Substitutions in a minibinder against a cyanobacterial DUF4258 protein

The starting design is a helical minibinder of 86 residues, and it has no reliably predicted way of sitting on its target, a DUF4258 domain-containing protein from Cyanophyceae. All structures and binding outcomes here come from computation, with nothing measured.

The target sequence, possibly a single domain of the protein: MNSAEKSALIVELAQLGIKHTPEKIVKIAKQADGKIVFLEEGNSDSGLQHILKEHSLEFADQGIKQNQIPDVIITALTEGKMIGYQGRKKTRIIYEVNFNGKTHYIALTVSDNGYIVGANPRTYP

The starting binder: QRRRRLALEILAFLREKQPELPEDPLDILEDILDNAVNGPPEGETPAQLRARLQRYRDKYAEKAGKHAEEFKKLFDQFIEEVLASQ

Folding the sequences together gives this model.
């Protein structure tokens, strides 16, 4: 995605009244149904900083380098297949996605407004 | 099955000693332990498996707080049982 496309989606977030911090957006994309999903730098509780703090080890064990984590998250949300839920409260949707020529299973929490709260890889569906 | 029992004991330990932990860390740990019980991914050597499990031991020991050393001892029993079953 080029910077003009990223900027256009950020303008659309603002037009929709969706709370965001434009200068902190790491990745943004539109899903097939028109929903905008976005990953912000975040903090220790949500977003990219939280994901790196809690899960960079698990991603690395799956062959996903720290700098690739934003890309696999967006690829899962735009090209992946929903296959189930993770957790007793079913708070995370599991996506099956091909990334760097390998099948991955990524559990993702995305808020109703498209903010990507958390992500972790799984070793099986 | 000793390794499956130890996996359940590890999860029960954290639920008992750290009841304020969110469920997501425990669900993820359960996935990690199940993977180890069912056998390593393709191409992983016993030494690589040991190293990976030790890293997870240390990560989750931090979440065990003041119970970290007791948690590590239990987790190490699990690691040895998993490696013995290879």
């Amino acid at each position: 995605m080029n910077s003009a496309e990223k900027s256009a989606l950020i303008v659309e977030l603002a037009q929709l009244g969706i709370k965001h911090t434009p200068e902190k957006i790491v990745k943004i994309a539109k899903q097939a149904d028109g929903k905008i999903v976005f990953l912000e730098e975040g903090n220790s509780d949500s977003g990219l900083q939280h994901i790196l703090k809690e899960h960079s080890l698990e991603f690395a064990d799956q062959g996903i380098k720290q700098n690739q984590i934003p890309d696999v998250i967006i690829t899962a949300l735009t090209e992946g297949k929903m296959i189930g839920y993770q957790g007793r409260k079913k708070t995370r949707i599991i996506y099956e996605v091909n990334f760097n020529g390998k099948t991955h299973y990524i559990a993702l929490t995305v808020s109703d407004n498209g903010y990507i709260v958390g992500a972790n890889p799984r070793t099986y569906p | 099955q000793r390794r499956r029992r130890l996996a359940l004991e590890i999860l029960a330990f954290l639920r008992e000693k750290q009841p304020e932990l969110p469920e997501d860390p425990l669900d993820i740990l359960e996935d990690i332990l199940d993977n180890a019980v069912n056998g390593p991914p393709e191409g992983e050597t016993p030494a690589q498996l040991r190293a990976r499990l030790q890293r997870y031991r240390d990560k989750y020991a931090e979440k065990a707080g003041k119970h970290a050393e007791e948690f590590k001892k239990l987790f190490d029993q699990f690691i040895e049982e998993v490696l013995a079953s290879q």

Replacements are always in the binder, and each mutant is built on and compared with the baseline, the best design up to that point.

The first mutant changes aspartate 27 to arginine, in the second helix, and ranks lower. Neither version docks convincingly, so there are no dependable contacts to explain the effect of reversing this charge.

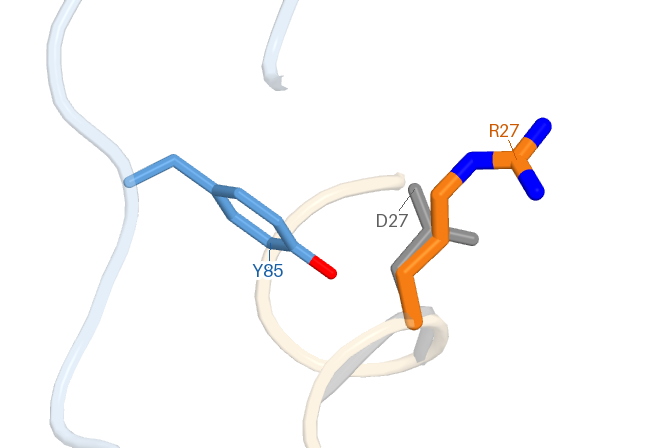
Aspartate 27 to arginine near target Tyr85, with the old binder laid onto the new pose, the old side chain gray, the new one orange and target residues blue. These views use one predicted model apiece and draw its polar contacts as dashes; the text counts only contacts that most of the models share.

Aspartate 27 to threonine, paired with lysine 59 to asparagine in the third helix, also gives a predicted loss. Both replacements remove a charge, but the placement stays uncertain and neither can be singled out. The starting design remains the baseline.

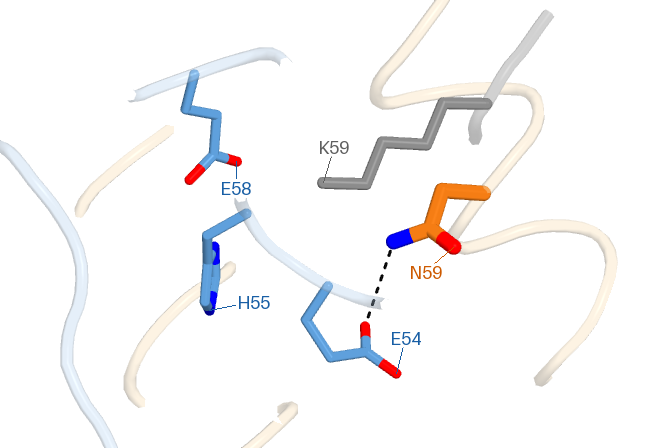
Lysine 59 to asparagine, with target Glu54, His55 and Glu58.

With proline 25 to isoleucine, predicted affinity is higher. The binder now has a credible pose, in which Ile25, early in the second helix, just grazes the target's Glu54 and His55. So light a contact hardly explains the gain; exchanging the rigid proline ring for an ordinary backbone may let this end of the helix settle differently. This mutant becomes the baseline.

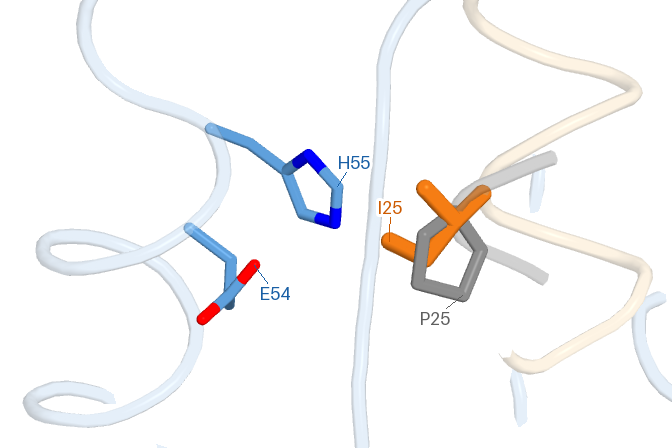
Proline 25 to isoleucine, with target Glu54 and His55.

The next mutant combines aspartate 27 to glutamate, isoleucine 32 to asparagine and proline 40 to serine, and ranks far lower. In the baseline, Asp27 hydrogen bonds to the backbone of target Gly87, Ile32 brushes target Glu58, and Pro40 lies in a loop without lasting contact. The mutant has no trustworthy pose. A longer acid might miss the backbone, or a polar residue at 32 might weaken the binder's own packing, but the effects cannot be separated.

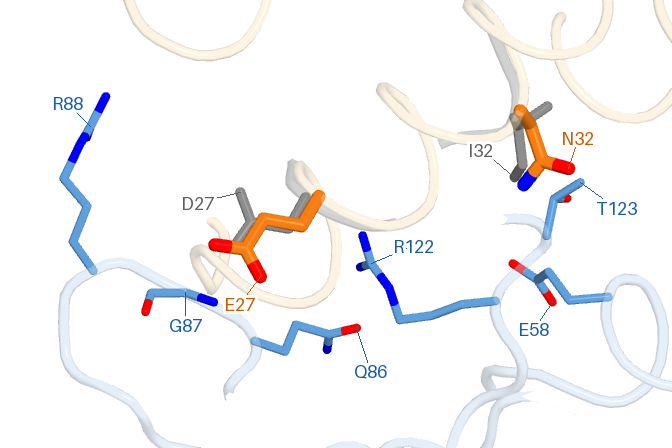
Aspartate 27 to glutamate and isoleucine 32 to asparagine, laid onto the baseline pose, with target Glu58, Gly87 and neighbouring residues.

Changing aspartate 31 to asparagine lowers predicted affinity. Asp31, in the second helix, rests against the target's Arg122 and Thr123, hydrogen bonding to Thr123 and to the backbone of both Thr123 and Tyr124. With asparagine the docking becomes uncertain. Since the two are nearly the same size, the carboxylate itself probably matters: it accepts hydrogen bonds on both oxygens and brings negative charge close to an arginine.

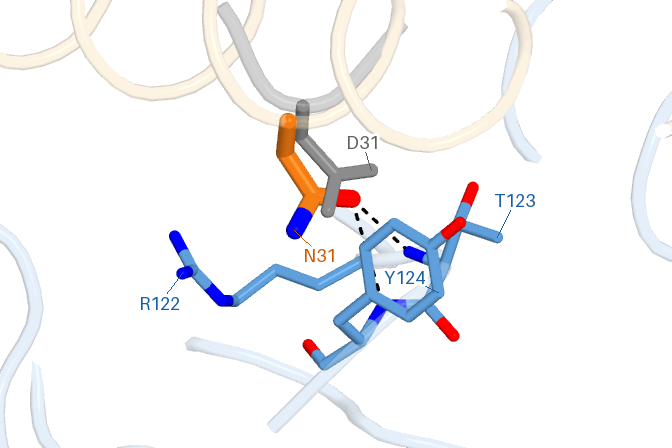
Aspartate 31 to asparagine, with target Arg122, Thr123 and Tyr124.

Lysine 59 to aspartate together with tyrosine 60 to aspartate produces a large predicted loss. Lys59 had formed a salt bridge with target Glu58 and a hydrogen bond to the backbone of target Glu54, while Tyr60 lightly touched Glu58. No reliable pose survives. The likely trouble is that these acids face an already acidic target helix, though their shares of the loss are unknown.

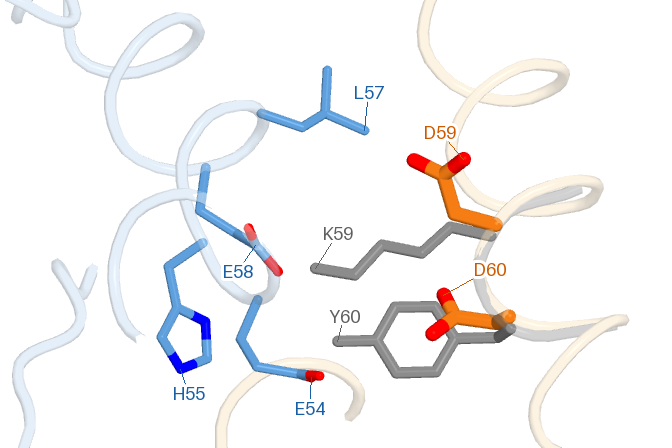
Lysine 59 and tyrosine 60 each to aspartate, laid onto the baseline pose, with target Glu54, His55, Leu57 and Glu58.

A mutant carrying aspartate 27 to glutamate and isoleucine 28 to glutamate ranks far below the baseline. Ile28 had lain against the target's Glu58 and Asn120, and Asp27 had held the target's Gly87 backbone; now the binder cannot be placed with confidence. Repulsion between the new Glu28 and target Glu58 is plausible, but glutamate at 27 has already appeared in another heavy loss.

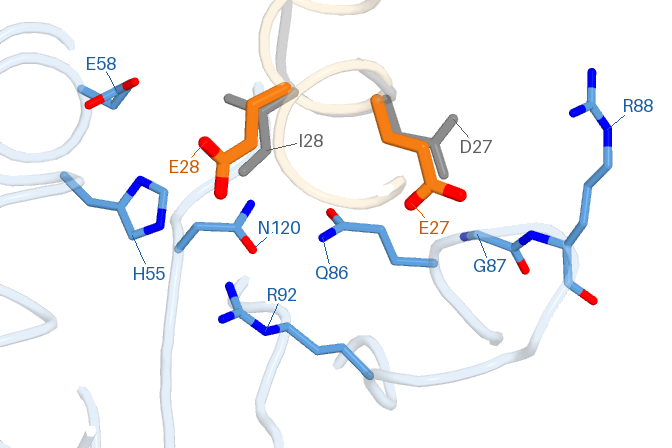
Aspartate 27 and isoleucine 28 each to glutamate, laid onto the baseline pose, with target Glu58, Gly87, Asn120 and nearby residues.

For aspartate 27 to methionine alone, predicted affinity is much lower. Methionine cannot reproduce the carboxylate's hydrogen bond to the target's Gly87 backbone, and the pose is no longer dependable. Every mutant that replaces Asp27 has lost ground, which suggests that a short acid suits this position. The Ile25 design is still the baseline.

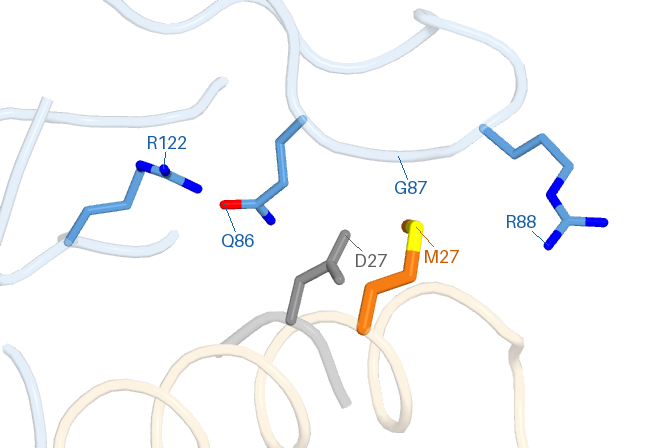
Aspartate 27 to methionine, with target Gln86, Gly87, Arg88 and Arg122.

Alanine 12 to arginine with isoleucine 28 to glutamine brings a predicted gain. Position 12, in the first helix, stays clear of the target. Gln28 still lies against target Glu58, but also meets target His55 and hydrogen bonds to it and to the backbone of target Pro121. A neutral amide can donate and accept hydrogen bonds without repelling Glu58, making it the likelier contributor, though it is not tested alone.

The neighbouring contacts shift too. The binder's Asp24 trades hydrogen bonds with target Gln86 and Thr91 for ones with His50 and His55, Ile25 settles against target Glu54, and Asp27 releases target Gly87, so that particular bond appears dispensable. Both replacements are kept.

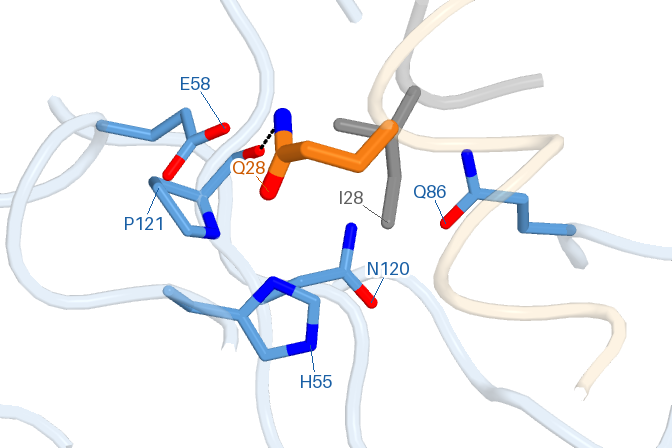
Isoleucine 28 to glutamine, with target His55, Glu58, Gln86, Asn120 and Pro121.

Isoleucine 10 to valine, proline 41 to lysine and alanine 61 to glycine together rank higher and make the new baseline. Positions 10 and 61 have no persistent target contact before or after. Lys41, however, reaches from the loop between the second and third helices to hydrogen bond with the backbone of target Asp61, which the proline had not engaged. A long, positive side chain should suit that acidic spot, although the credit belongs to the group. Elsewhere, the binder's Lys59 comes against target Leu57, and Asp24 loses its hydrogen bonds to the target histidines.

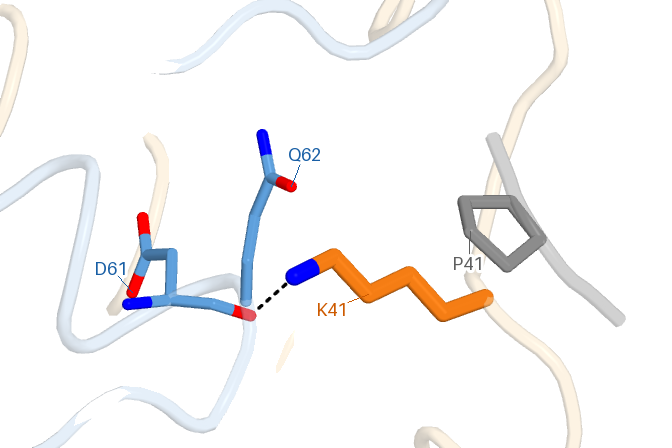
Proline 41 to lysine, with target Asp61 and Gln62.

Predicted affinity falls sharply with glutamine 28 to glutamate and lysine 41 to proline, and the docking turns unreliable. Glutamate lacks the amide donor that Gln28 could offer the target's Pro121 backbone, and it sets a negative charge beside target Glu58. Proline gives up the link to target Asp61. Earlier baselines docked with Pro41, so suspicion falls more on Glu28, without isolating it.

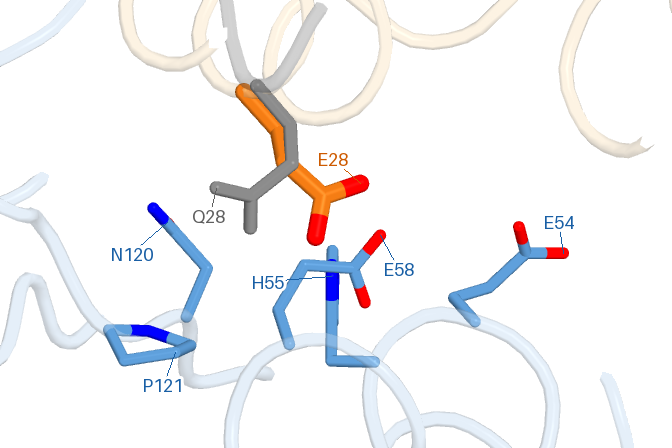
Glutamine 28 to glutamate, with target Glu54, His55, Glu58, Asn120 and Pro121.

Aspartate 24 to glycine plus lysine 41 to glutamate is a large predicted loss. Asp24 had rested on target Arg92 and Lys41 had bonded to the backbone of target Asp61, whereas the mutant finds no convincing position. Glycine removes an acid from beside a basic residue, and glutamate brings one toward another acid. Either could be costly.

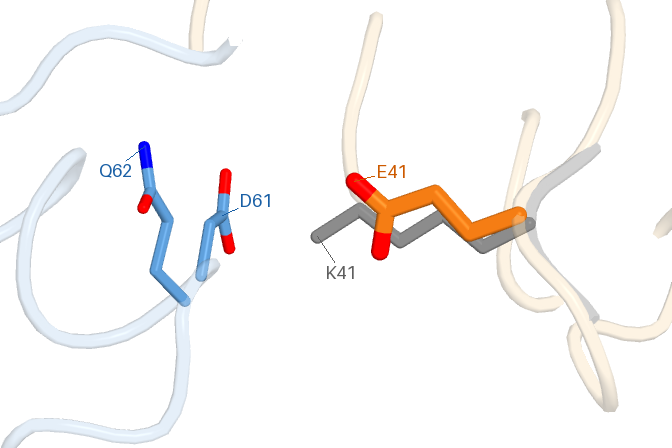
Lysine 41 to glutamate, laid onto the baseline pose, with target Asp61 and Gln62.

Taking tyrosine 56 to isoleucine ranks far lower. From the third helix, Tyr56 lies across the target's Leu57, Glu58 and Asp61 and hydrogen bonds to Asp61. Isoleucine is shorter, branched and without a hydroxyl, and with it the pose becomes doubtful. The site seems to need the broad ring, its polar tip, or both.

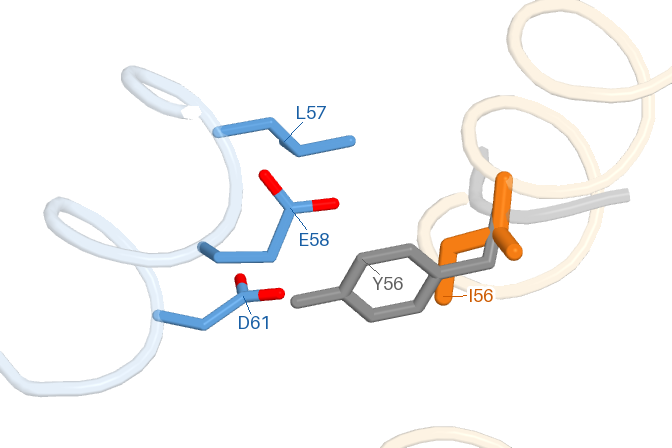
Tyrosine 56 to isoleucine, with target Leu57, Glu58 and Asp61.

One helical turn along, tyrosine 60 to leucine also leaves predicted affinity much lower. In this baseline Tyr60 hydrogen bonds to target Glu58, which a leucine side chain cannot do, and the mutant has no secure placement. Together with the earlier aspartate mutant, this points to a need for a long side chain that donates a hydrogen bond. The design that introduced Lys41 remains the baseline.

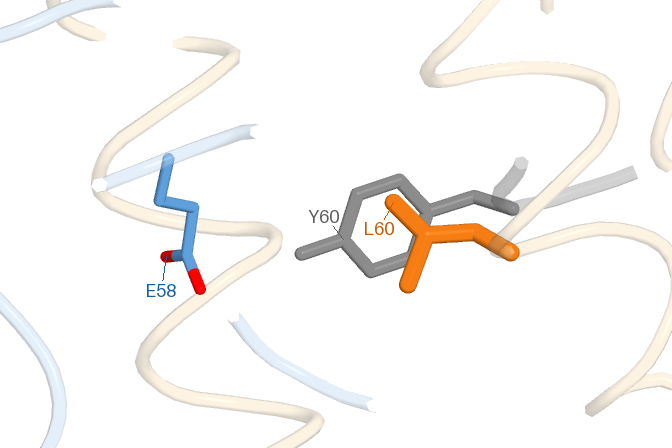
Tyrosine 60 to leucine, with target Glu58.

Aspartate 34 to methionine and glutamine 54 to glutamate give a predicted gain and are carried forward. These positions, in the second and third helices, make no sustained target contact in either design, and the only interface change is that the binder's Lys59 leaves target Leu57. The contacts do not explain this result.

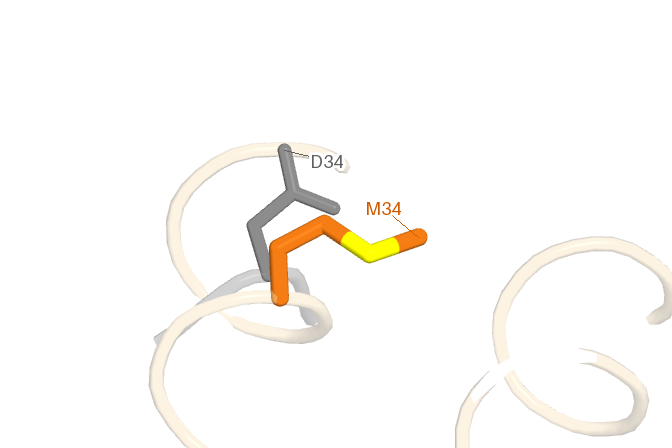
Aspartate 34 to methionine, with no target residue near enough to draw.

A mutant with glutamine 18 to arginine, glutamate 20 to asparagine and leucine 26 to lysine ranks higher and becomes the baseline. None of these positions, in the first loop and the second helix, keeps a contact with the target. Yet the binder's Lys41 and Arg52 gain salt bridges to target Asp61, Asp24 regains its hydrogen bond to target His55, and Glu23 withdraws from target Gly87 and Arg88. Each replacement makes the binder more positive, which might favor the acidic target helix, but any such effect is indirect.

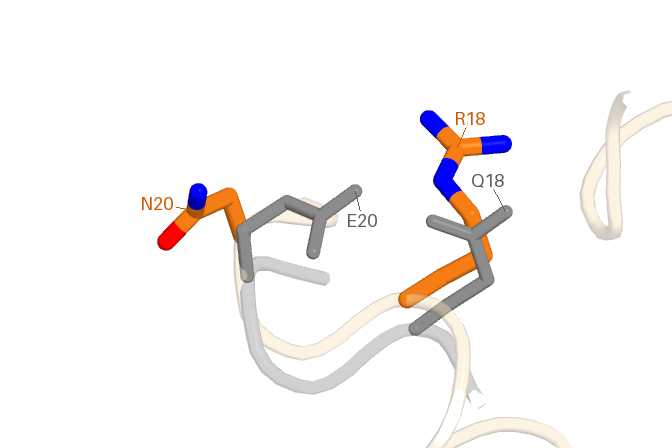
Glutamine 18 to arginine and glutamate 20 to asparagine, with no target residue near enough to draw.

That design is the best overall, ranking far above the start, with a confidently modelled interface. It carries Val10, Arg12, Arg18, Asn20, Ile25, Lys26, Gln28, Met34, Lys41, Glu54 and Gly61.

Its sequence: QRRRRLALEVLRFLREKRPNLPEDIKDQLEDILMNAVNGPKEGETPAQLRARLERYRDKYGEKAGKHAEEFKKLFDQFIEEVLASQ

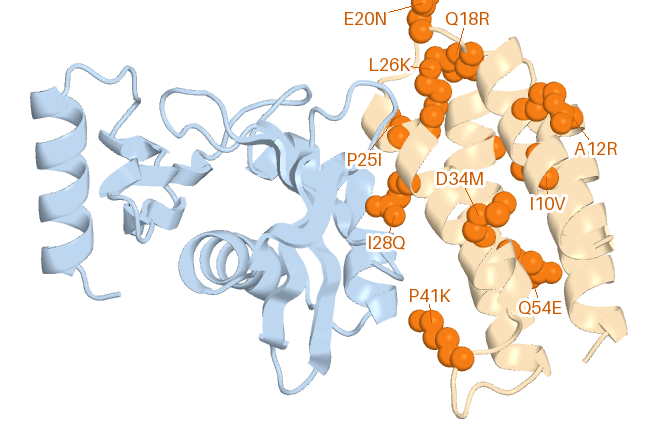
The whole final complex, with the target pale blue, the binder pale orange and side chains that differ from the start as orange spheres.

Along the target's acidic helical face, the predictions favor positive charges and hydrogen bond donors. The binder's Lys41 and Arg52 pair with target Asp61, Lys59 with Glu58, and Lys63 with Glu54, though positions 52 and 63 are never varied. Tyrosines at 56 and 60 bond to target Asp61 and Glu58, and both are strongly preferred over the aliphatic residues tried.

On the binder's second helix, the predictions favor isoleucine over proline at 25 and a neutral glutamine at 28, between target His55 and Pro121. They also favor keeping the aspartates: Asp24 at target His50, His55 and Arg92, Asp27 in a salt bridge with target Arg92, and Asp31 against target Arg122 through Tyr124. The changes to avoid are removing those aspartates, exchanging either tyrosine for a purely hydrophobic side chain, and putting acids at 28, 41, 59 or 60, although the evidence against those acids comes only from combined replacements.